User: The target is flagellar assembly factor FliW from an unclassified Oribacterium.

Target sequence: MELQTKDYGSIEYEEEDLFFFPDGLFGFPEIKHFLPLCLNEQEDSTMLLLHGVENPSIAFVVLDPFSIEPNYAPRLTPEELGYLGAGSEAELSYYVTCALKNDYLDNTVNLKCPLVMNPANRRCMQVIMEDSPYDYRKSLREFASIGEE

Starting minibinder sequence: GISFEELRKKLEEIIELFEKVKEGKASEEELEKKMKEVYESIGSRIMKQALFQQVLLEMNKRR

Co-folded model of the target and the binder:
């Protein structure tokens, strides 16, 4: 299968590569399939580009929240675990959307509303952790310092 | 546009230069110049931001 992108041409993919969001993302309920693209070739990538298959003009930068907040402790309801086909939070993978600014030093991440994926079936949902201490707009500026301690 | 493979090459070049700076084999000025040149060469806002977000994360991993 091929995905036609505006910015970097055609990308070949397999259906099993896709993240499936049966209810889409907040604000994008109609986009149910996302192709994850990784800029580095490491299996443990901390960042992905998610490209909407139904609308390739829609794309999100997502980050591994544990690389930003090592004590990140997402909690899901039994209904959310059931929706994902998981027995516990430990079976799941987590990504957070990045708000891209004109200056990349000002980028923020939404730790409160993670994208949650079950790697066993690639079924995904976006959740709101309403009772959590996490911020909708956590700044990434502390990662911008080169050579500082 | 820049191809995804070219974007990956640019990432590798920046990270390689960063390692040289850490080893004292290149200057911070050389790294900043390279990053600026790459940043300005990419027309797509999302591709530019995705690349540089990845650069920052990789540098932080290697501190």
């Amino acid at each position: 299968m091929e995905l036609q992108t505006k910015d970097y041409g055609s990308i070949e993919y397999e259906e099993e590569d896709l993240f499936f969001f049966p209810d889409g993302l907040f604000g994008f309920p109609e986009i149910k399939h996302f192709l994850p693209l990784c800029l580095n070739e490491q299996e443990d990538s901390t960042m992905l580009l998610l490209h909407g298959v139904e609308n390739p003009s829609i794309a999100f930068v997502v980050l591994d929240p544990f690389s930003i907040e090592p004590n990140y402790a997402p909690r899901l309801t039994p209904e959310e675990l059931g929706y994902l086909g998981a027995g516990s939070e430990a079976e799941l993978s987590y990504y957070v959307t990045c708000a891209l600014k004109n200056d990349y030093l000002d980028n923020t991440v939404n730790l409160k509303c993670p994208l949650v994926m079950n790697p066993a079936n690639r079924r995904c949902m976006q959740v709101i952790m309403e009772d959590s201490p996490y911020d909708y707009r956590k700044s990434l500026r502390e990662f911008a310092s080169i050579g500082e301690e | 546009g820049i191809s995804f493979e070219e974007l990956r090459k640019k990432l590798e070049e920046i990270i390689e230069l960063f390692e040289k700076v850490k080893e004292g084999k290149a200057s911070e000025e050389e790294l900043e110049k390279k990053m600026k040149e790459v940043y300005e060469s990419i027309g797509s806002r999302i591709m530019k931001q995705a690349l540089f977000q990845q650069v920052l994360l990789e540098m932080n991993k290697r501190r």

Reply: The structures and binding outcomes here are all computed predictions, with no affinity measurements behind them.

User: Is the p.Leu51Gly mutant predicted to bind more strongly or more weakly than the starting sequence?

Reply: More weakly, so the start remains the parent sequence. Neither can be placed reliably on FliW, leaving no contacts to compare. Glycine tends to destabilize helices, which may matter here in the binder's third helix.

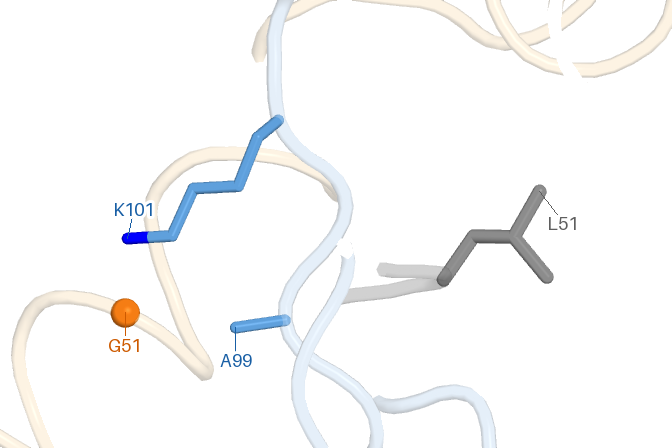
p.Leu51Gly near target Ala99 and Lys101, with the old binder overlaid on the new pose, the old side chain gray, the new orange and target residues blue. These views use one predicted model apiece and draw its polar contacts as dashes; the text follows the consensus of the predictions, so the two can differ.

User: How would a binder carrying p.Arg8Gln, p.Gln49His and p.Arg63Glu fare?

Reply: Likely worse than the parent sequence. The mutations remove positive charge from the first helix and the tail and put a ring in the third helix. Both poses are uncertain, so contacts cannot explain the decline.

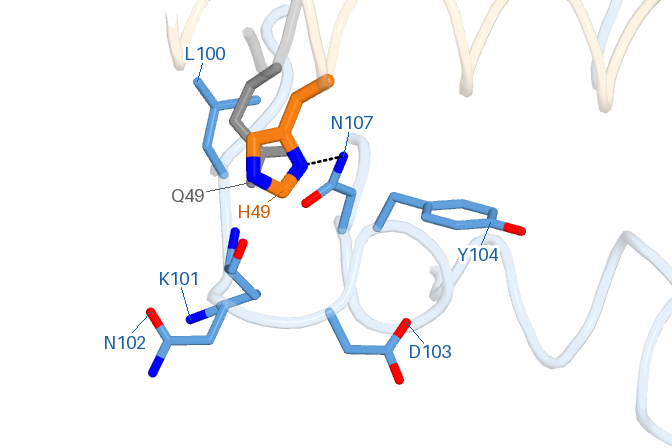
p.Gln49His near target Leu100, Lys101, Tyr104 and Asn107.

User: Briefly, what do p.Gln53Glu and p.Glu58Pro do to binding?

Reply: They are predicted to impair it, and the docking is still unresolved. Proline could disrupt the third helix, but its effect cannot be separated from the new charge at 53.

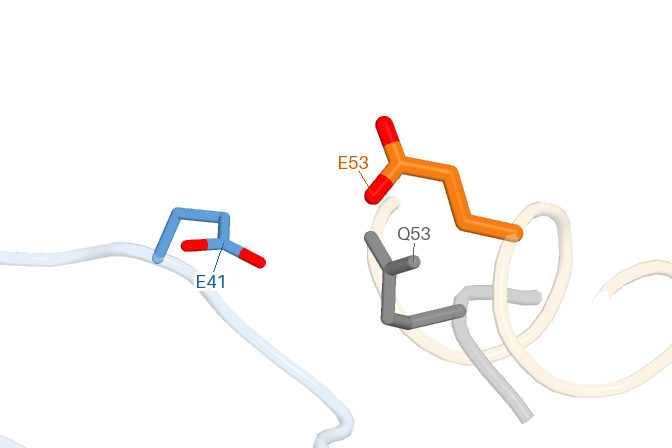
p.Gln53Glu near target Glu41, with the old binder overlaid on the new pose.

User: What happens to affinity when p.Phe52Met is introduced?

Reply: Predicted affinity rises, and this mutant becomes the parent sequence. The binder now adopts a well-defined pose, with Met52 in its third helix resting against target Tyr104. A flexible methionine may fit beside that ring more easily than a rigid phenylalanine.

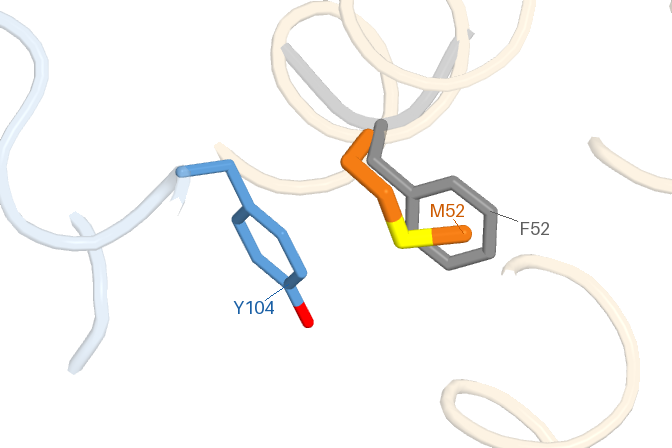
p.Phe52Met beside target Tyr104.

User: Do p.Arg45His and p.Arg62Glu make a stronger or a weaker binder?

Reply: A weaker one, by prediction. In the parent sequence, Arg45 hydrogen-bonds to the backbone of target Leu100, and Arg62 grazes target Glu43. The mutant's placement is uncertain. Histidine may be too short for that bond, and glutamate may repel Glu43, but neither is tested alone.

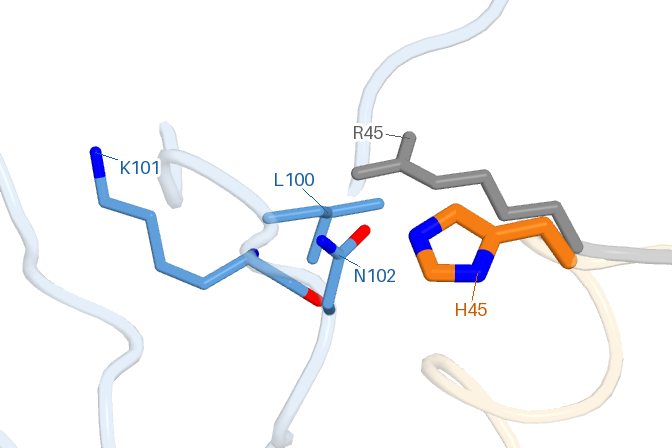
p.Arg45His near target Leu100, Lys101 and Asn102.

User: Were the binder to carry p.Met47Leu, how would it compare?

Reply: Likely on par with the parent sequence, which is retained. The binder's Met47, in the third helix, lies against target Tyr8, and leucine keeps that contact while also reaching Asp7. Either medium-sized hydrophobic side chain seems to serve.

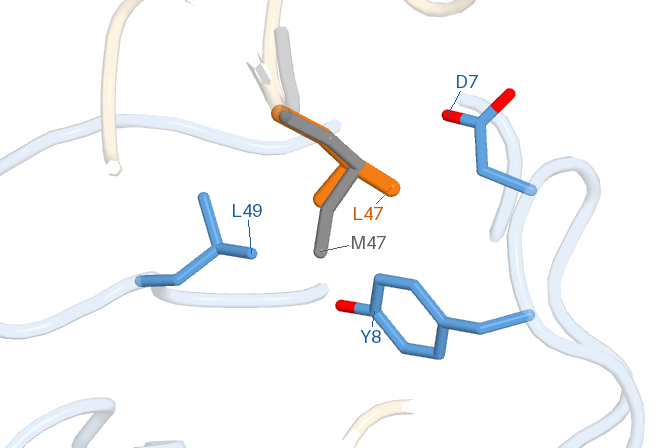
p.Met47Leu near target Asp7, Tyr8 and Leu49.

User: What is the effect of p.Arg8Lys, p.Leu11Phe and p.Arg63Ser?

Reply: They are expected to impair binding, and the pose becomes unreliable. The binder's Arg8 lies along target Leu39 and Glu41, forms a salt bridge with Glu41 and hydrogen-bonds to the backbone of Cys38 and Leu39. Lysine keeps the charge but lacks the branched guanidinium group that suits such a network. Binder Leu11 and Arg63 make only glancing contacts, though their replacements could also contribute.

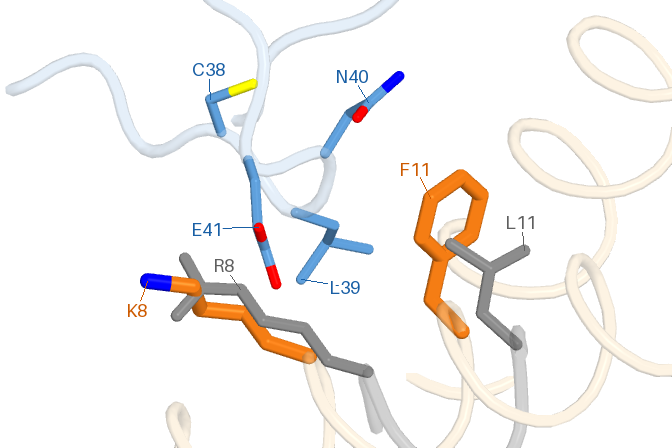
p.Arg8Lys and p.Leu11Phe near target Cys38, Leu39, Asn40 and Glu41.

User: How does affinity respond to p.Ala50Arg with p.Asn60Glu?

Reply: Predicted affinity falls sharply. In the parent sequence, Ala50 sits against target Leu49 and Asn60 against target Phe143, whereas the mutant finds no convincing position. A long, charged arginine plausibly cannot fit where alanine meets a hydrophobic surface, although the glutamate may share the blame.

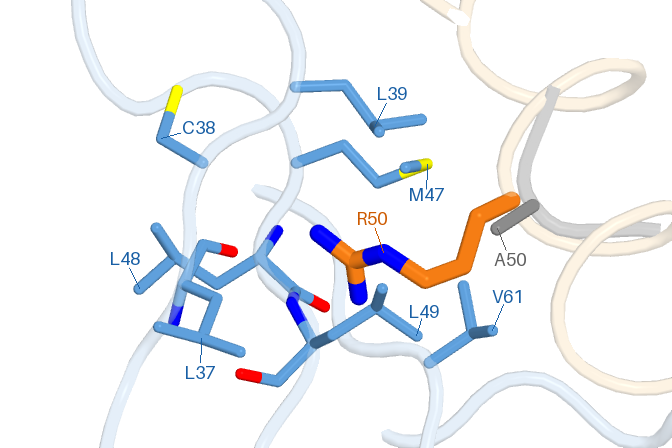
p.Ala50Arg near target Met47, Leu49 and Val61, with the mutant overlaid on the earlier design's pose.

User: Which describes the p.Gln53Asn mutant, a stronger binder or a weaker one?

Reply: A weaker one in the prediction, with no dependable pose. The binder's Gln53 contacts target Met47 and hydrogen-bonds to target Asn107. Asparagine offers the same amide on a chain one carbon shorter, so reach probably matters here.

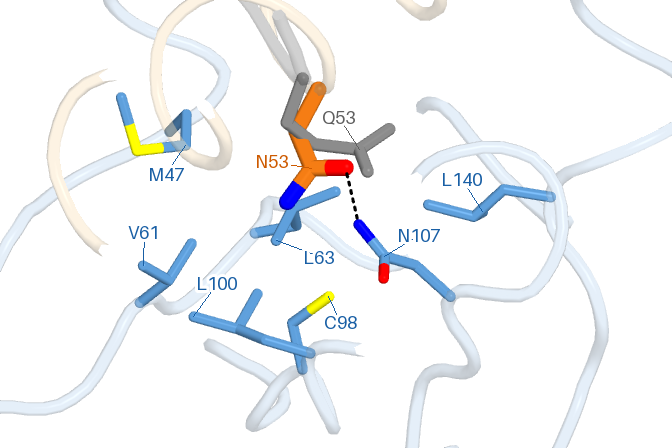
p.Gln53Asn near target Met47, Leu100 and Asn107.

User: How would the binder fare with p.Ser3Thr?

Reply: Probably about the same, so the parent sequence stays. Ser3, in the binder's opening loop, has no consistent target contact, and threonine only brushes target Tyr8. The position appears peripheral.

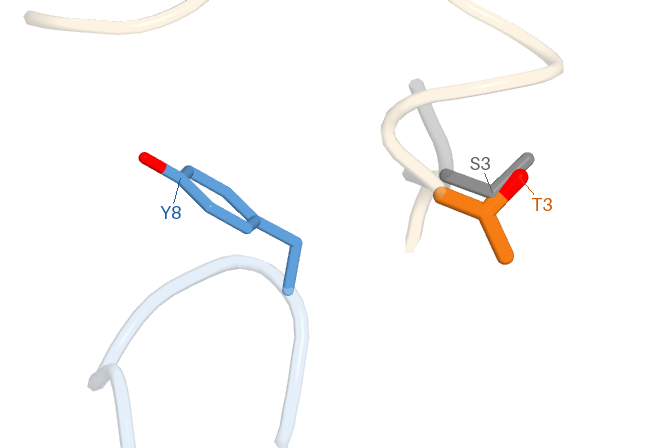
p.Ser3Thr near target Tyr8.

User: What do p.Ile46Phe, p.Gln49Asn and p.Asn60Arg do to binding?

Reply: They greatly improve predicted binding, and all three enter the parent sequence. In the binder's third helix, Ile46 touches target Leu49 and Ala59, while Phe46 extends to Phe60, Val61 and Leu100 as well. Asn49 preserves the glutamine's contacts with target Leu100 and Tyr104 and its hydrogen bonds to Asn107 and the Lys101 backbone. Arg60, like the asparagine, lies on target Phe143.

Elsewhere, binder Phe4 gains target Ile11 and binder Gln54 gains target Leu39, while binder Arg45 loses its bond to Leu100 and binder Leu57 leaves target Thr46. Fuller coverage of a hydrophobic patch by Phe46 is an appealing explanation, but no mutant isolates it.

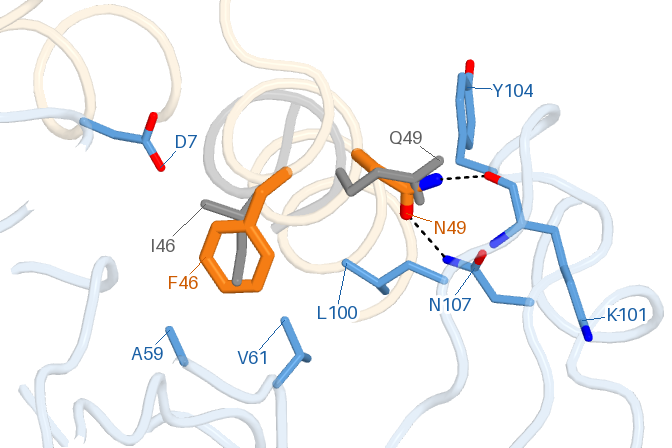
p.Gln49Asn and p.Ile46Phe near target Ala59, Val61, Leu100, Lys101, Tyr104 and Asn107.

User: What happens to affinity with p.Ser44Gly and p.Asn49Ser?

Reply: It drops steeply in the prediction, and the binder has no clear placement. Ser44, in the loop before the third helix, hydrogen-bonds to target Asp7, and glycine has no hydroxyl to do so. Serine at binder position 49 may be too short to bridge target Lys101 and Asn107. Either loss could be responsible.

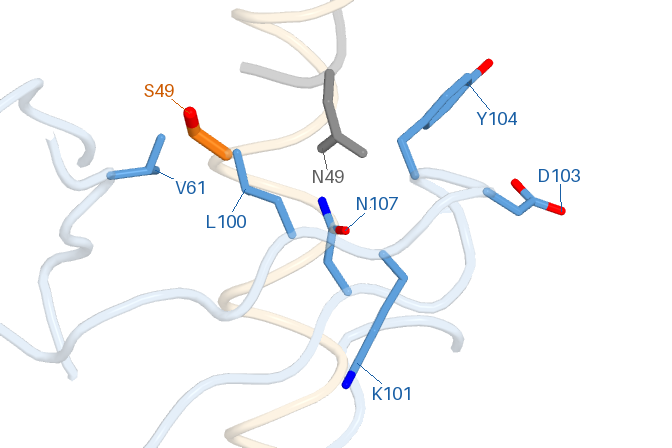
p.Asn49Ser near target Leu100, Lys101, Tyr104 and Asn107, with the mutant overlaid on the earlier design's pose.

User: Is the binder stronger or weaker with p.Leu11Thr, p.Gln54Leu and p.Arg63Val?

Reply: It is predicted to be far weaker, with its pose in doubt. In the parent sequence, Leu11 meets target Leu39 and Asn40, Gln54 meets target Leu39 and Met47, and Arg63 hydrogen-bonds to the backbone of target Ser145 and Ile146. Threonine offers less hydrophobic surface, leucine removes an amide and valine cannot make side-chain hydrogen bonds. Their individual effects are unknown.

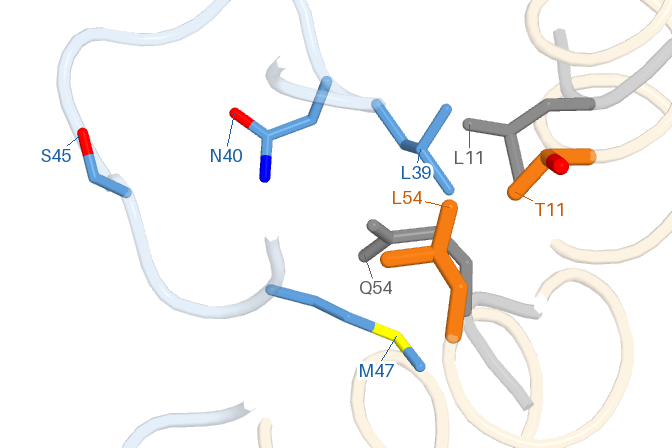
p.Gln54Leu and p.Leu11Thr near target Leu39, Asn40, Ser45 and Met47.

User: How would p.Phe4Leu together with p.Met47Leu compare?

Reply: Likely better than the parent sequence, and both are carried forward. Phe4, in the binder's first helix, touches target Tyr8, Ile11, Leu37, Cys38 and Leu39, yet Leu4 keeps only Tyr8. Binder position 47 contacts target Asp7 and Tyr8 before and after, so the contacts do not explain the gain. The earlier neutral result for p.Met47Leu points toward position 4, though it comes from a different background.

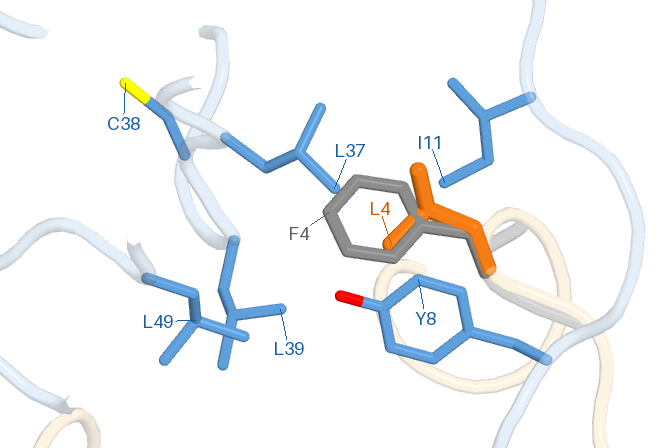
p.Phe4Leu near target Tyr8, Ile11, Leu37, Cys38 and Leu39.

User: And the effect of p.Leu56Met on binding?

Reply: It impairs predicted binding. Leu56, in the binder's third helix, sits against target Tyr104 and Ala144, and methionine keeps both and adds Phe143. The extra contact does not pay off, perhaps because branched leucine fits better and loses less flexibility on binding.

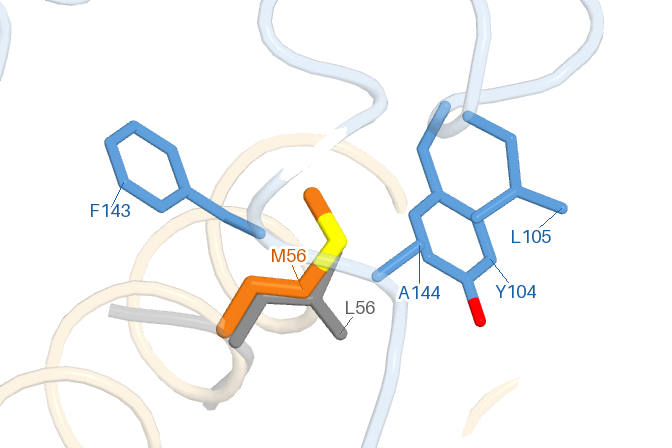
p.Leu56Met near target Tyr104, Phe143 and Ala144.

User: Where does affinity go with p.Arg8Ala, p.Arg45Gln and p.Arg63Lys?

Reply: Predicted affinity falls a long way. Binder Ala8 merely skims target Leu39, giving up arginine's salt bridge to Glu41 and hydrogen bond to the Cys38 backbone. Binder Gln54 also loses target Leu39. Gln45 gains a hydrogen bond to the backbone of target Asn102, and Lys63 stays marginal, grazing target Glu148 instead of Gly147. Losing Arg8 is the likeliest cause, though it is not isolated.

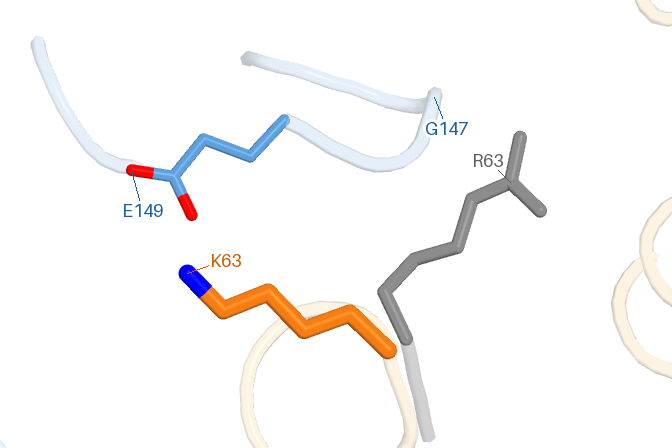
p.Arg63Lys near target Gly147 and Glu149.

User: Does p.Leu7Phe give a stronger or a weaker binder?

Reply: A much weaker one, according to the prediction. Leu7, in the binder's first helix, nestles against target Leu39, and with phenylalanine the complex is no longer modelled with confidence. The larger, rigid ring probably crowds this spot.

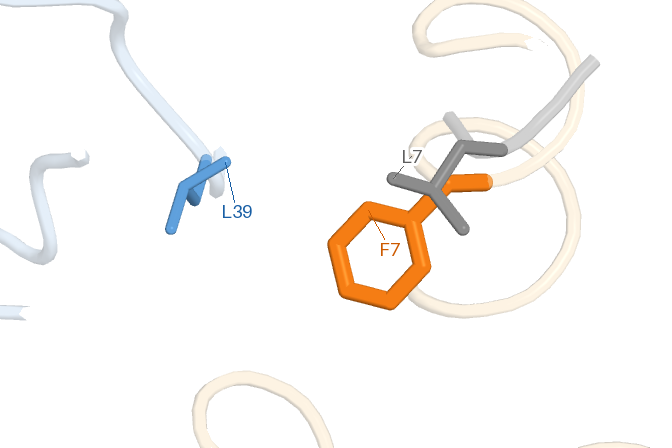
p.Leu7Phe beside target Leu39.

User: Which design is best overall, and what does this target want from a binder?

Reply: The best carries p.Phe4Leu, p.Ile46Phe, p.Met47Leu, p.Gln49Asn, p.Phe52Met and p.Asn60Arg. It is predicted to bind far better than the start, with a confidently modelled interface.

Final sequence: GISLEELRKKLEEIIELFEKVKEGKASEEELEKKMKEVYESIGSRFLKNALMQQVLLEMRKRR

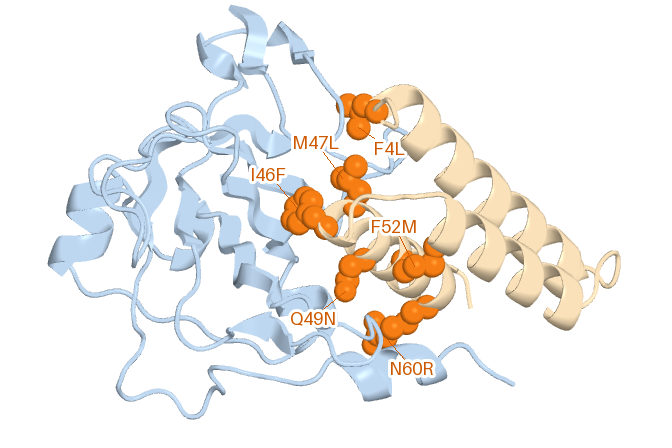
The final complex, with the target pale blue, the binder pale orange and side chains that differ from the start as orange spheres.

The predictions favor an interface carried mainly by the binder's third helix, with closely fitted hydrophobic side chains. Phe46 covers the target patch around Leu49, Val61 and Leu100, Met52 and Leu56 meet target Tyr104, and Leu57 meets target Met47 and Leu63. Binder position 47 accepts leucine or methionine against target Tyr8. From the first helix, Leu4 also meets Tyr8, while Leu7 and Leu11 contact target Leu39.

The favored polar side chains have the reach to find their partners. Binder Asn49 and Gln53 both hydrogen-bond to target Asn107, Ser44 to target Asp7 and Glu58 to target Asn40. Binder Arg8 pairs with target Glu41, and Arg60 lies on target Phe143 while bonding to the Ser67 backbone.

Single mutations argue against phenylalanine at binder position 7, asparagine at 53 and methionine at 56, and favor methionine over phenylalanine at 52. Combined mutations suggest, less certainly, avoiding the loss of Arg8, a bulky charged residue at 50, or shorter side chains at 44 and 49. Extra contacts alone do not ensure better predicted binding.